The starting design is an 85-residue helical minibinder that sits against a loop-rich surface of gamma-crystallin-1 from Xenopus laevis.

Target sequence: MGKIFFYEERNFQGRHYECGSDYSDLSSYFNRCNSIRVEGGNWILYEHPSYKGNQYYLWKGEYPDFQRWMGFNDSIRSCRFLPNYQGQYKMRIYERGDYQGQMMEFFDDCPNTYERFNFHDIHSCNVFDGHWMFYEEPNYRGRQYYLRPGEYRRYNDWGASSPRIGSFRRVYHRF

Starting binder: GSGEILSEEFFKDLEELVKKIDSINKTVPDEDEGEDLIDEALAELIKKHPSTSLDSIADALSKKYKQNLKIEVLNYLRAVKRKFQ

Folding the sequences together gives this model.
């Protein structure tokens, strides 16, 4: 059961709004979000409506300002509740679009793609099991992109404007 | 934190906590009930070791589970401490 509170002001001050599931447009409820409490589930928050713009992965916890979720502004306009998953993790990444070129399979986190293989660009991907976060920089830094099980023929399919991925890790619901 | 020395008692309690969390995940089918039990177990560890920083606890837990999740675990522990204060 998802449970997230969006606060208009820092440090959980001002008006707040509760959400328990996916919501494609939060603009009807609030116009700024400066702190967040996640009391249930894990979440992907999006800068714009319809799951567009910067993406932020939040565990259960407290986020007293937008820097705590690695954001640059107070814009949160859509959200996804992440399902609890306690199974295997498997994905394939490809050098070129449409699953072409060199490929590698992963079952676990990769903190630095530069050290694992000779290229940093991922143009397509199959996610077979589990949920994953891609990061543009090594060590889970920079812009981040959420991938659920499915087919991603081009990097735009996970919301990126660049194929550069420096790290990636599995998405966990809890311990 | 970063200079904090953790006791053998703390690590013993941490191991027991990890076993308890694993047991809850395997035997409690209701997600909300399981989460509440895990929160309670975490709160017990925090209360038993009041001089141990949440940063150190988060670091130790992330090493036991998913070493690349220290920040996420720290945010979680802050919420647990607030819930049970």
């Amino acid at each position: 059961m998802g449970k997230i509170f969006f606060y208009e002001e820092r440090n959980f001050q001002g008006r707040h709004y509760e959400c328990g599931s996916d919501y494609s447009d939060l603009s009807s409820y609030f116009n700024r979000c400066n702190s967040i409490r996640v009391e249930g589930g894990n979440w992907i928050l999006y800068e714009h409506p319809s799951y567009k713009g910067n993406q932020y992965y939040l565990w259960k916890g407290e986020y007293p300002d937008f820097q705590r979720w690695m954001g640059f502004n107070d814009s949160i306009r859509s959200c996804r509740f992440l399902p609890n998953y306690q199974g295997q993790y498997k994905m394939r990444i490809y050098e070129r679009g449409d699953y072409q070129g060199q490929m590698m399979e992963f079952f676990d986190d990769c903190p630095n793609t530069y050290e694992r293989f000779n290229f940093h660009d991922i143009h397509s991907c199959n996610v077979f099991d589990g949920h994953w976060m891609f990061y543009e920089e090594p060590n889970y830094r920079g812009r981040q992109y959420y991938l659920r099980p499915g087919e991603y023929r081009r990097y735009n399919d996970w919301g990126a404007s660049s194929p550069r991925i420096g790290s990636f890790r599995r998405v966990y619901h809890r311990f | 934190g970063s200079g904090e020395i953790l006791s053998e008692e703390f690590f013993k309690d941490l191991e027991e906590l990890v076993k308890k969390i694993d047991s809850i995940n395997k035997t409690v089918p209701d997600e909300d009930e399981g989460e509440d039990l895990i929160d309670e177990a975490l709160a017990e560890l925090i209360k038993k070791h009041p001089s141990t920083s949440l940063d150190s606890i988060a670091d130790a837990l992330s090493k036991k589970y998913k070493q690349n999740l220290k920040i996420e675990v720290l945010n979680y522990l802050r919420a647990v401490k607030r819930k049970f204060q």

Helix 4 of the binder supplies much of the interface. Its E72 lies against target W59 and forms a salt bridge with target R169, its N75 hydrogen-bonds to target R68, and its R82 pairs with target E62. From helix 2, binder E35 and D39 form salt bridges with target K60. The target's tail is held from several sides: its R174 meets binder N25, E31 and I38, and its F175 meets binder N25, Y65, V73 and Y76.

All structures and binding effects here come from computation, not measurement. Each design makes one swap in the incumbent, the best binder up to that point.

## Design 1: I38Y

Q: Might the I38Y variant be expected to bind the target more poorly?

A: No; predicted binding is similar, and the starting design stays. On helix 2, binder I38 rests against target R174. The larger tyrosine cannot be placed reliably, so whether it keeps that contact is unknown.

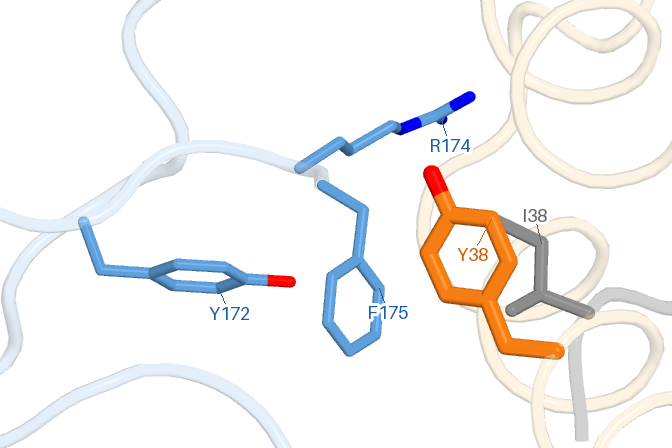
I38Y is shown with the old side chain in gray, the new one in orange, and target Y172, R174 and F175 in blue. Only one of the repeated predictions is pictured each time, with dashes for its possible hydrogen bonds; the discussion ignores those that don't recur across predictions.

## Design 2: I21Y

Q: Would the I21Y variant outcompete the incumbent for the target?

A: No, it is predicted to lose. Binder I21, on helix 1, only grazes target F175. Tyrosine may be too bulky for the space isoleucine fills, though its position is too uncertain to confirm this.

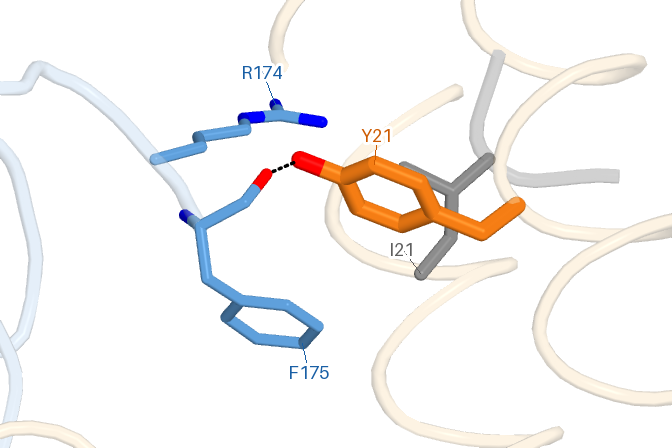
I21Y is shown with target R174 and F175.

## Design 3: I38E

Q: Is I38E predicted to hurt or help binding to the target?

A: Neither, so the isoleucine stays. Binder E38 keeps the contact with target R174, adds a salt bridge to it and reaches target F175. Meanwhile, binder E35 loses its salt bridge to target K60, so one charge pair may simply replace another.

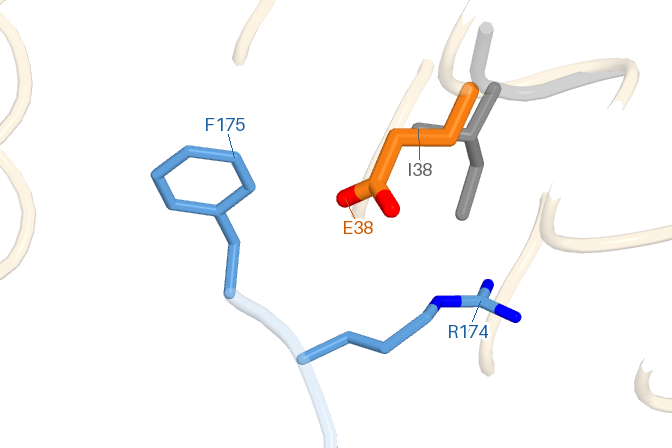
I38E appears beside target R174 and F175.

## Design 4: I21W

Q: Hypothetically, would I21W make this binder worse at binding the target or better?

A: Probably worse, by prediction, and the swap is dropped. No dependable structure shows what replaces the light touch of binder I21 on target F175. Together with I21Y, the result suggests that large aromatic rings fit poorly here.

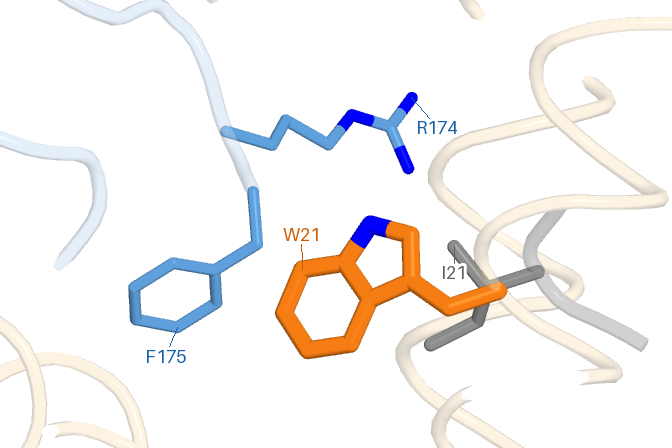
I21W is drawn with target R174 and F175.

## Design 5: N68D

Q: Might the N68D variant be expected to bind less well?

A: No; binding should be similar, and the incumbent stands. In the loop before helix 4, binder N68 touches target Y140 and has a backbone hydrogen bond with target R169. Aspartate offers a similar shape and a charge that could suit arginine, but its placement is unresolved and no benefit emerges.

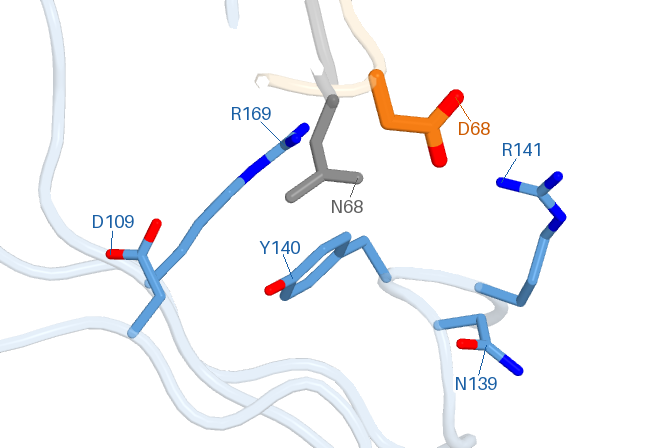
N68D is shown with target D109, Y140 and R169.

## Design 6: Y76M

Q: Would the Y76M variant beat the incumbent in competing for the target?

A: No, it would be expected to lose. Binder Y76, on helix 4, lies against target K60 and F175. Methionine's contacts are uncertain, but a flexible chain plausibly replaces a broad, flat ring poorly beside lysine and phenylalanine.

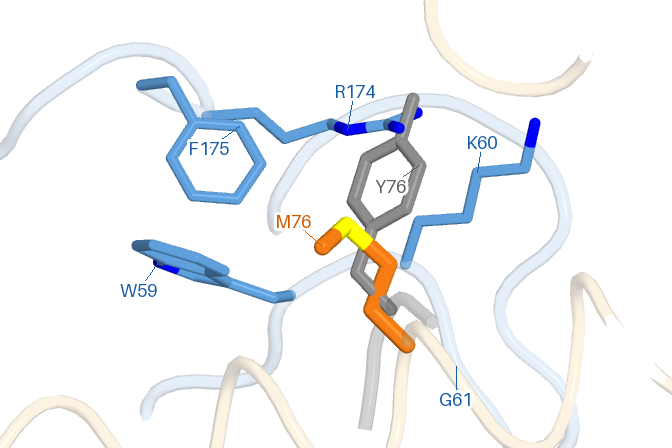
Y76M appears with target W59, K60 and F175.

## Design 7: V73L

Q: Does V73L hurt or help the modelled binding?

A: Neither, and valine stays. On helix 4, binder V73 touches target F175, and the longer leucine also reaches target W59. However, binder N25 and E31 lose backbone-mediated hydrogen bonds with the target's tail, which may offset the added hydrophobic contact.

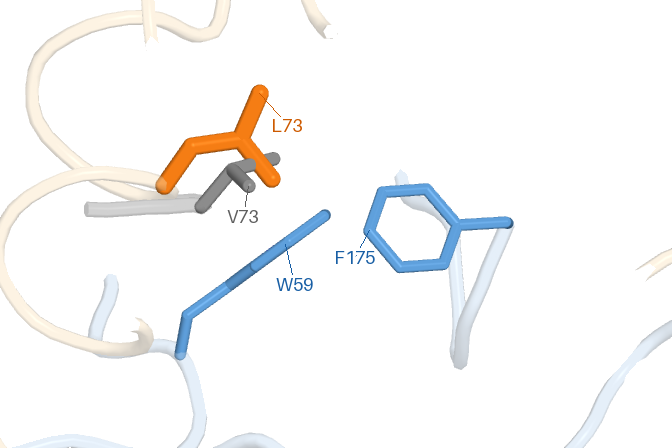
V73L is drawn with target W59 and F175.

## Design 8: E35N

Q: Hypothetically, would E35N leave the binder worse or better at binding?

A: Neither worse nor better in the prediction, so it is not kept. Binder E35 forms a salt bridge with target K60, which neutral asparagine cannot do. The new arrangement is unclear, but binder D39, which pairs with the same lysine in the incumbent, may be enough.

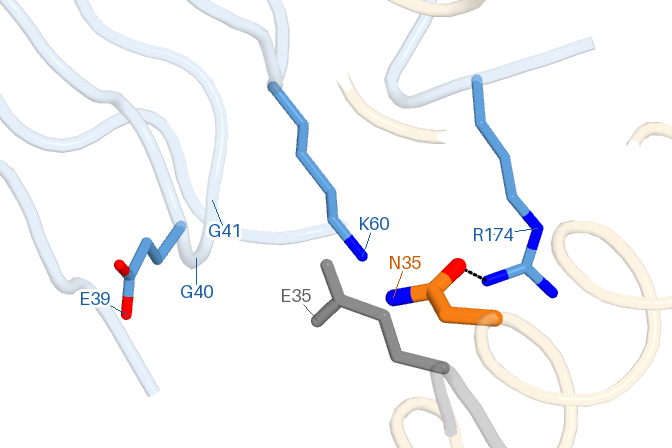
E35N is shown with target G41, K60 and R174.

## Design 9: N75H

Q: Might poorer binding be expected of the N75H variant?

A: No; similar binding is expected, and asparagine remains. Binder N75 leans on target Y63 and hydrogen-bonds to target R68. Histidine can also accept a hydrogen bond and might fill the same role, although it cannot be positioned with confidence.

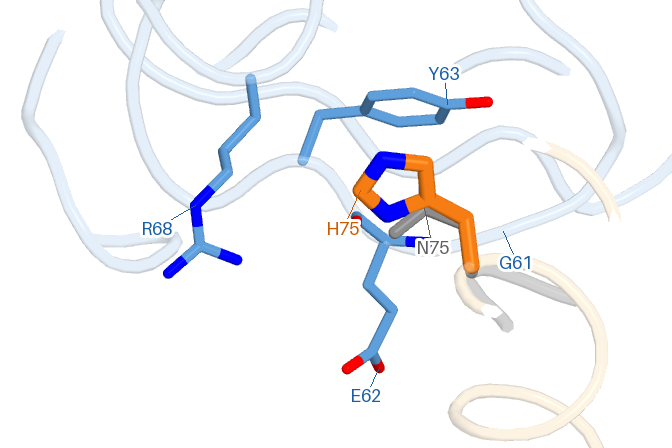
N75H appears with target E62, Y63 and R68.

## Design 10: Y76W

Q: Would the Y76W variant outcompete the incumbent?

A: Plausibly not; they are predicted to be evenly matched, and tyrosine stays. Binder W76 keeps the contacts with target K60 and F175 and adds target W59 and R174, while binder N68 loses its hold on target Y140 and R169. Set beside Y76M, this suggests that an aromatic ring matters here but that enlarging it earns nothing.

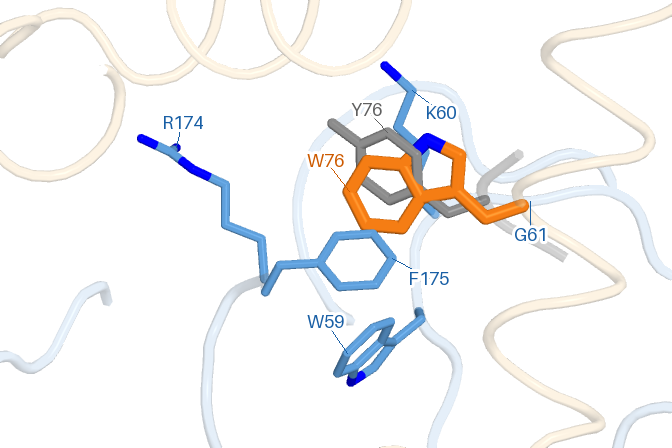
Y76W is drawn with target W59, K60, R174 and F175.

## Design 11: E31Y

Q: Is E31Y expected to hurt or help binding?

A: It should help, and this design becomes the incumbent. On helix 2, binder E31 touches and hydrogen-bonds to target N84. Tyrosine gives up that bond but spreads across target N84, Q86, H173 and R174, keeping the backbone hydrogen bond with R174. The ring's broader surface may explain the gain, though the binder also settles differently, with its L69 moving from target W59 to Y140.

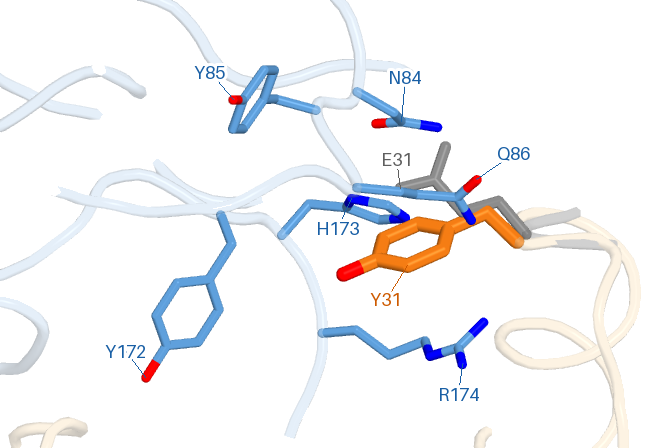
E31Y is shown with target N84, Q86, H173 and R174, with the old binder laid onto the new pose.

## Design 12: N68P

Q: Hypothetically, would adding N68P make binding worse or better?

A: Better, the prediction says, and it is carried forward with E31Y. Binder N68 now rests against target W59, as does the proline that replaces it. Next door, binder Q67 gains contact with target R169 and a hydrogen bond to the backbone of target R170. Proline restricts the backbone, so it may hold this loop in a useful shape.

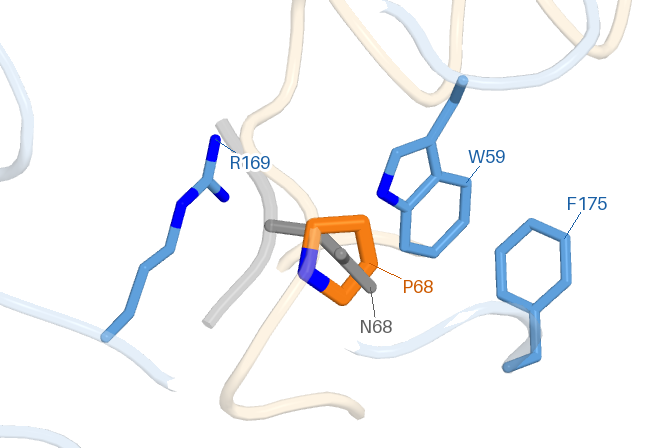
N68P appears with target W59, R169 and F175.

## Design 13: R82Q

Q: Might the R82Q variant be expected to bind the target more poorly?

A: Yes, poorer binding is expected. Near the end of helix 4, binder R82 forms a salt bridge with target E62 and lies against target R37 despite their shared positive charge. The shorter, neutral glutamine only brushes target E62. The lost contacts are a possible cause, but this swap alone cannot establish that.

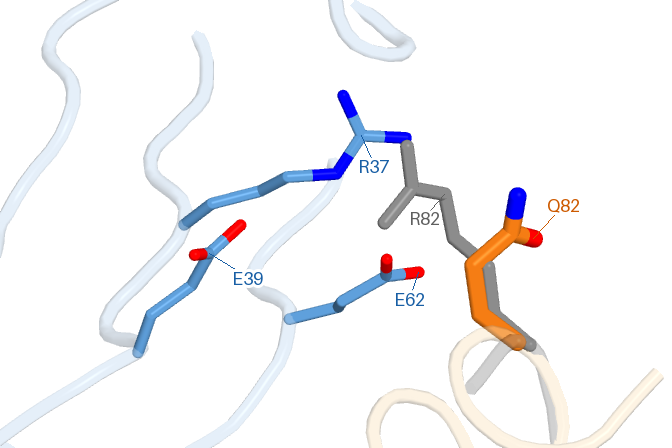
R82Q is drawn with target R37, E39 and E62.

## Design 14: R82E

Q: Would the R82E variant outcompete the incumbent for the target?

A: Plausibly not; as modelled, they look evenly matched, and arginine stays. Like glutamine, binder E82 loses the salt bridge and scarcely reaches target E62, so that loss cannot by itself explain R82Q. Glutamate might benefit from distant attraction to target R37, but the contacts do not account for the difference.

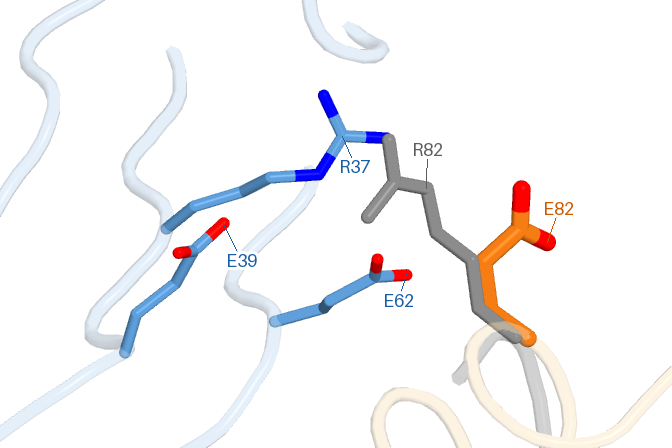
R82E is shown with target R37, E39 and E62.

## Design 15: V28Q

Q: Does V28Q hurt or help predicted binding?

A: Neither, and the incumbent holds. In the loop before helix 2, binder V28 only skims target R174, and glutamine does the same. Some contacts shift elsewhere, but this position seems too peripheral for the added polar group to matter.

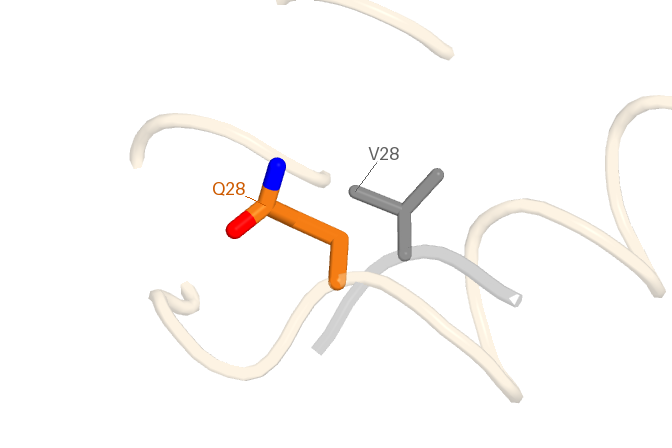
V28Q is shown with no target residue near enough to be drawn.

## Design 16: L42M

Q: Hypothetically, would L42M make this binder worse or better at holding the target?

A: Better, as computed, and it joins E31Y and N68P in the incumbent. On helix 2, binder L42 hardly reaches target F175, whereas methionine settles against it. A longer, unbranched chain with a polarizable sulfur plausibly fits that ring more closely. Elsewhere, binder V73 loses touch with target F175, while binder A79 and R82 gain contact with target E62.

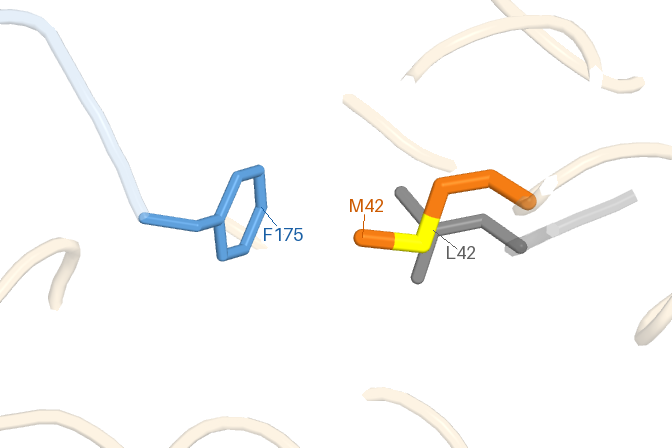
L42M appears beside target F175.

## Design 17: N75I

Q: Might the N75I variant be expected to bind more weakly?

A: Yes, weaker binding is predicted. In the incumbent, binder N75 hydrogen-bonds to target R68 and, backbone to backbone, to target E62. Isoleucine lies against target G61, E62 and Y63 but makes neither bond. Since histidine is tolerated in an earlier design, this site seems to prefer a side chain capable of hydrogen bonding.

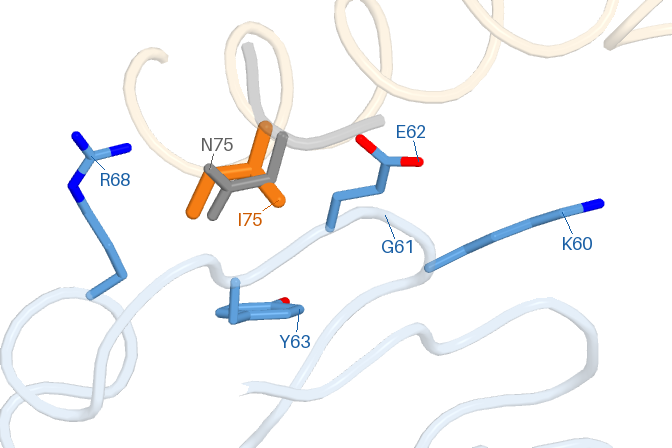
N75I is drawn with target G61, E62, Y63 and R68.

## Design 18: Q67R

Q: Would the Q67R variant outcompete the incumbent?

A: No, the prediction is that it would lose. From its loop, binder Q67 hydrogen-bonds to target D109, R169 and the backbone of R170. Arginine trades this network for contact with target R170 and Y172 and a hydrogen bond to the latter. The lost bonds and the new positive charge beside target R170 may both contribute.

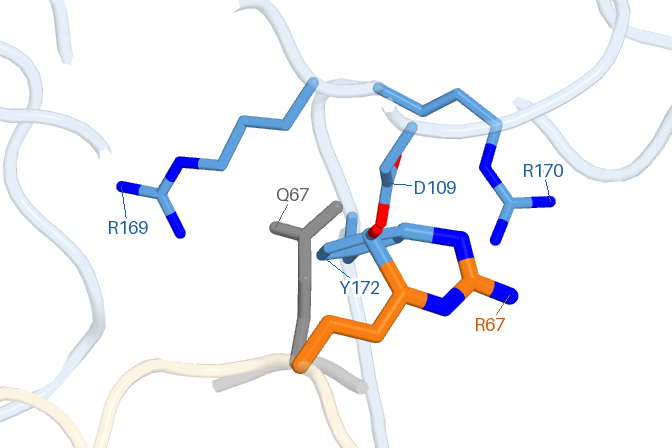
Q67R is shown with target D109, R169, R170 and Y172.

## The final design

The best design carries E31Y, N68P and L42M. It is predicted to bind far better than the start, with moderate confidence in the modelled interface.

Final binder: GSGEILSEEFFKDLEELVKKIDSINKTVPDYDEGEDLIDEAMAELIKKHPSTSLDSIADALSKKYKQPLKIEVLNYLRAVKRKFQ

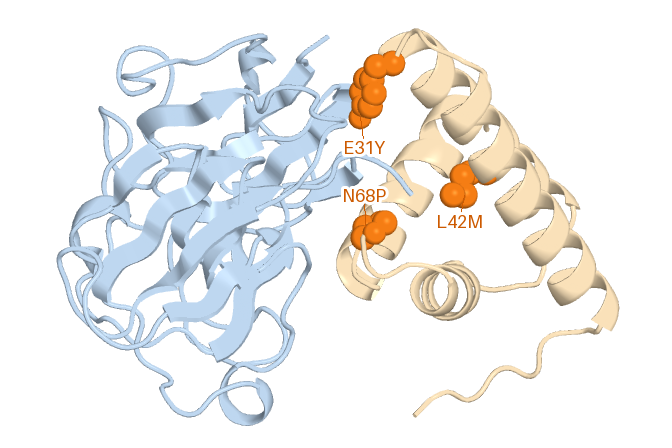
The whole final complex shows the target in pale blue and the binder in pale orange, with the side chains that differ from the start as orange spheres.

## What this target wants

The predictions favor aromatic and hydrophobic side chains around the target's tail, H173 to F175, and its W59. On the binder, that means tyrosine at 31, methionine at 42 and an aromatic ring at 76, with proline at 68 meeting target W59 and perhaps steadying the loop.

Around this patch, they favor polar partners: binder Q67 for target D109, R169 and R170, and binder N75 for target R68. Binder E35 and D39 remain paired with target K60, and binder E72 with target R169, although E35 appears replaceable and the other two are untested. Arginine at binder position 82 suits target E39 and E62, yet glutamate there fares about as well.

The binder swaps to avoid, by these predictions, are large aromatics at 21, methionine at 76, isoleucine at 75, glutamine at 82 and arginine at 67. Extra contacts alone are not enough: those gained at binder positions 38, 73 and 76 come with losses elsewhere and leave predicted binding about the same.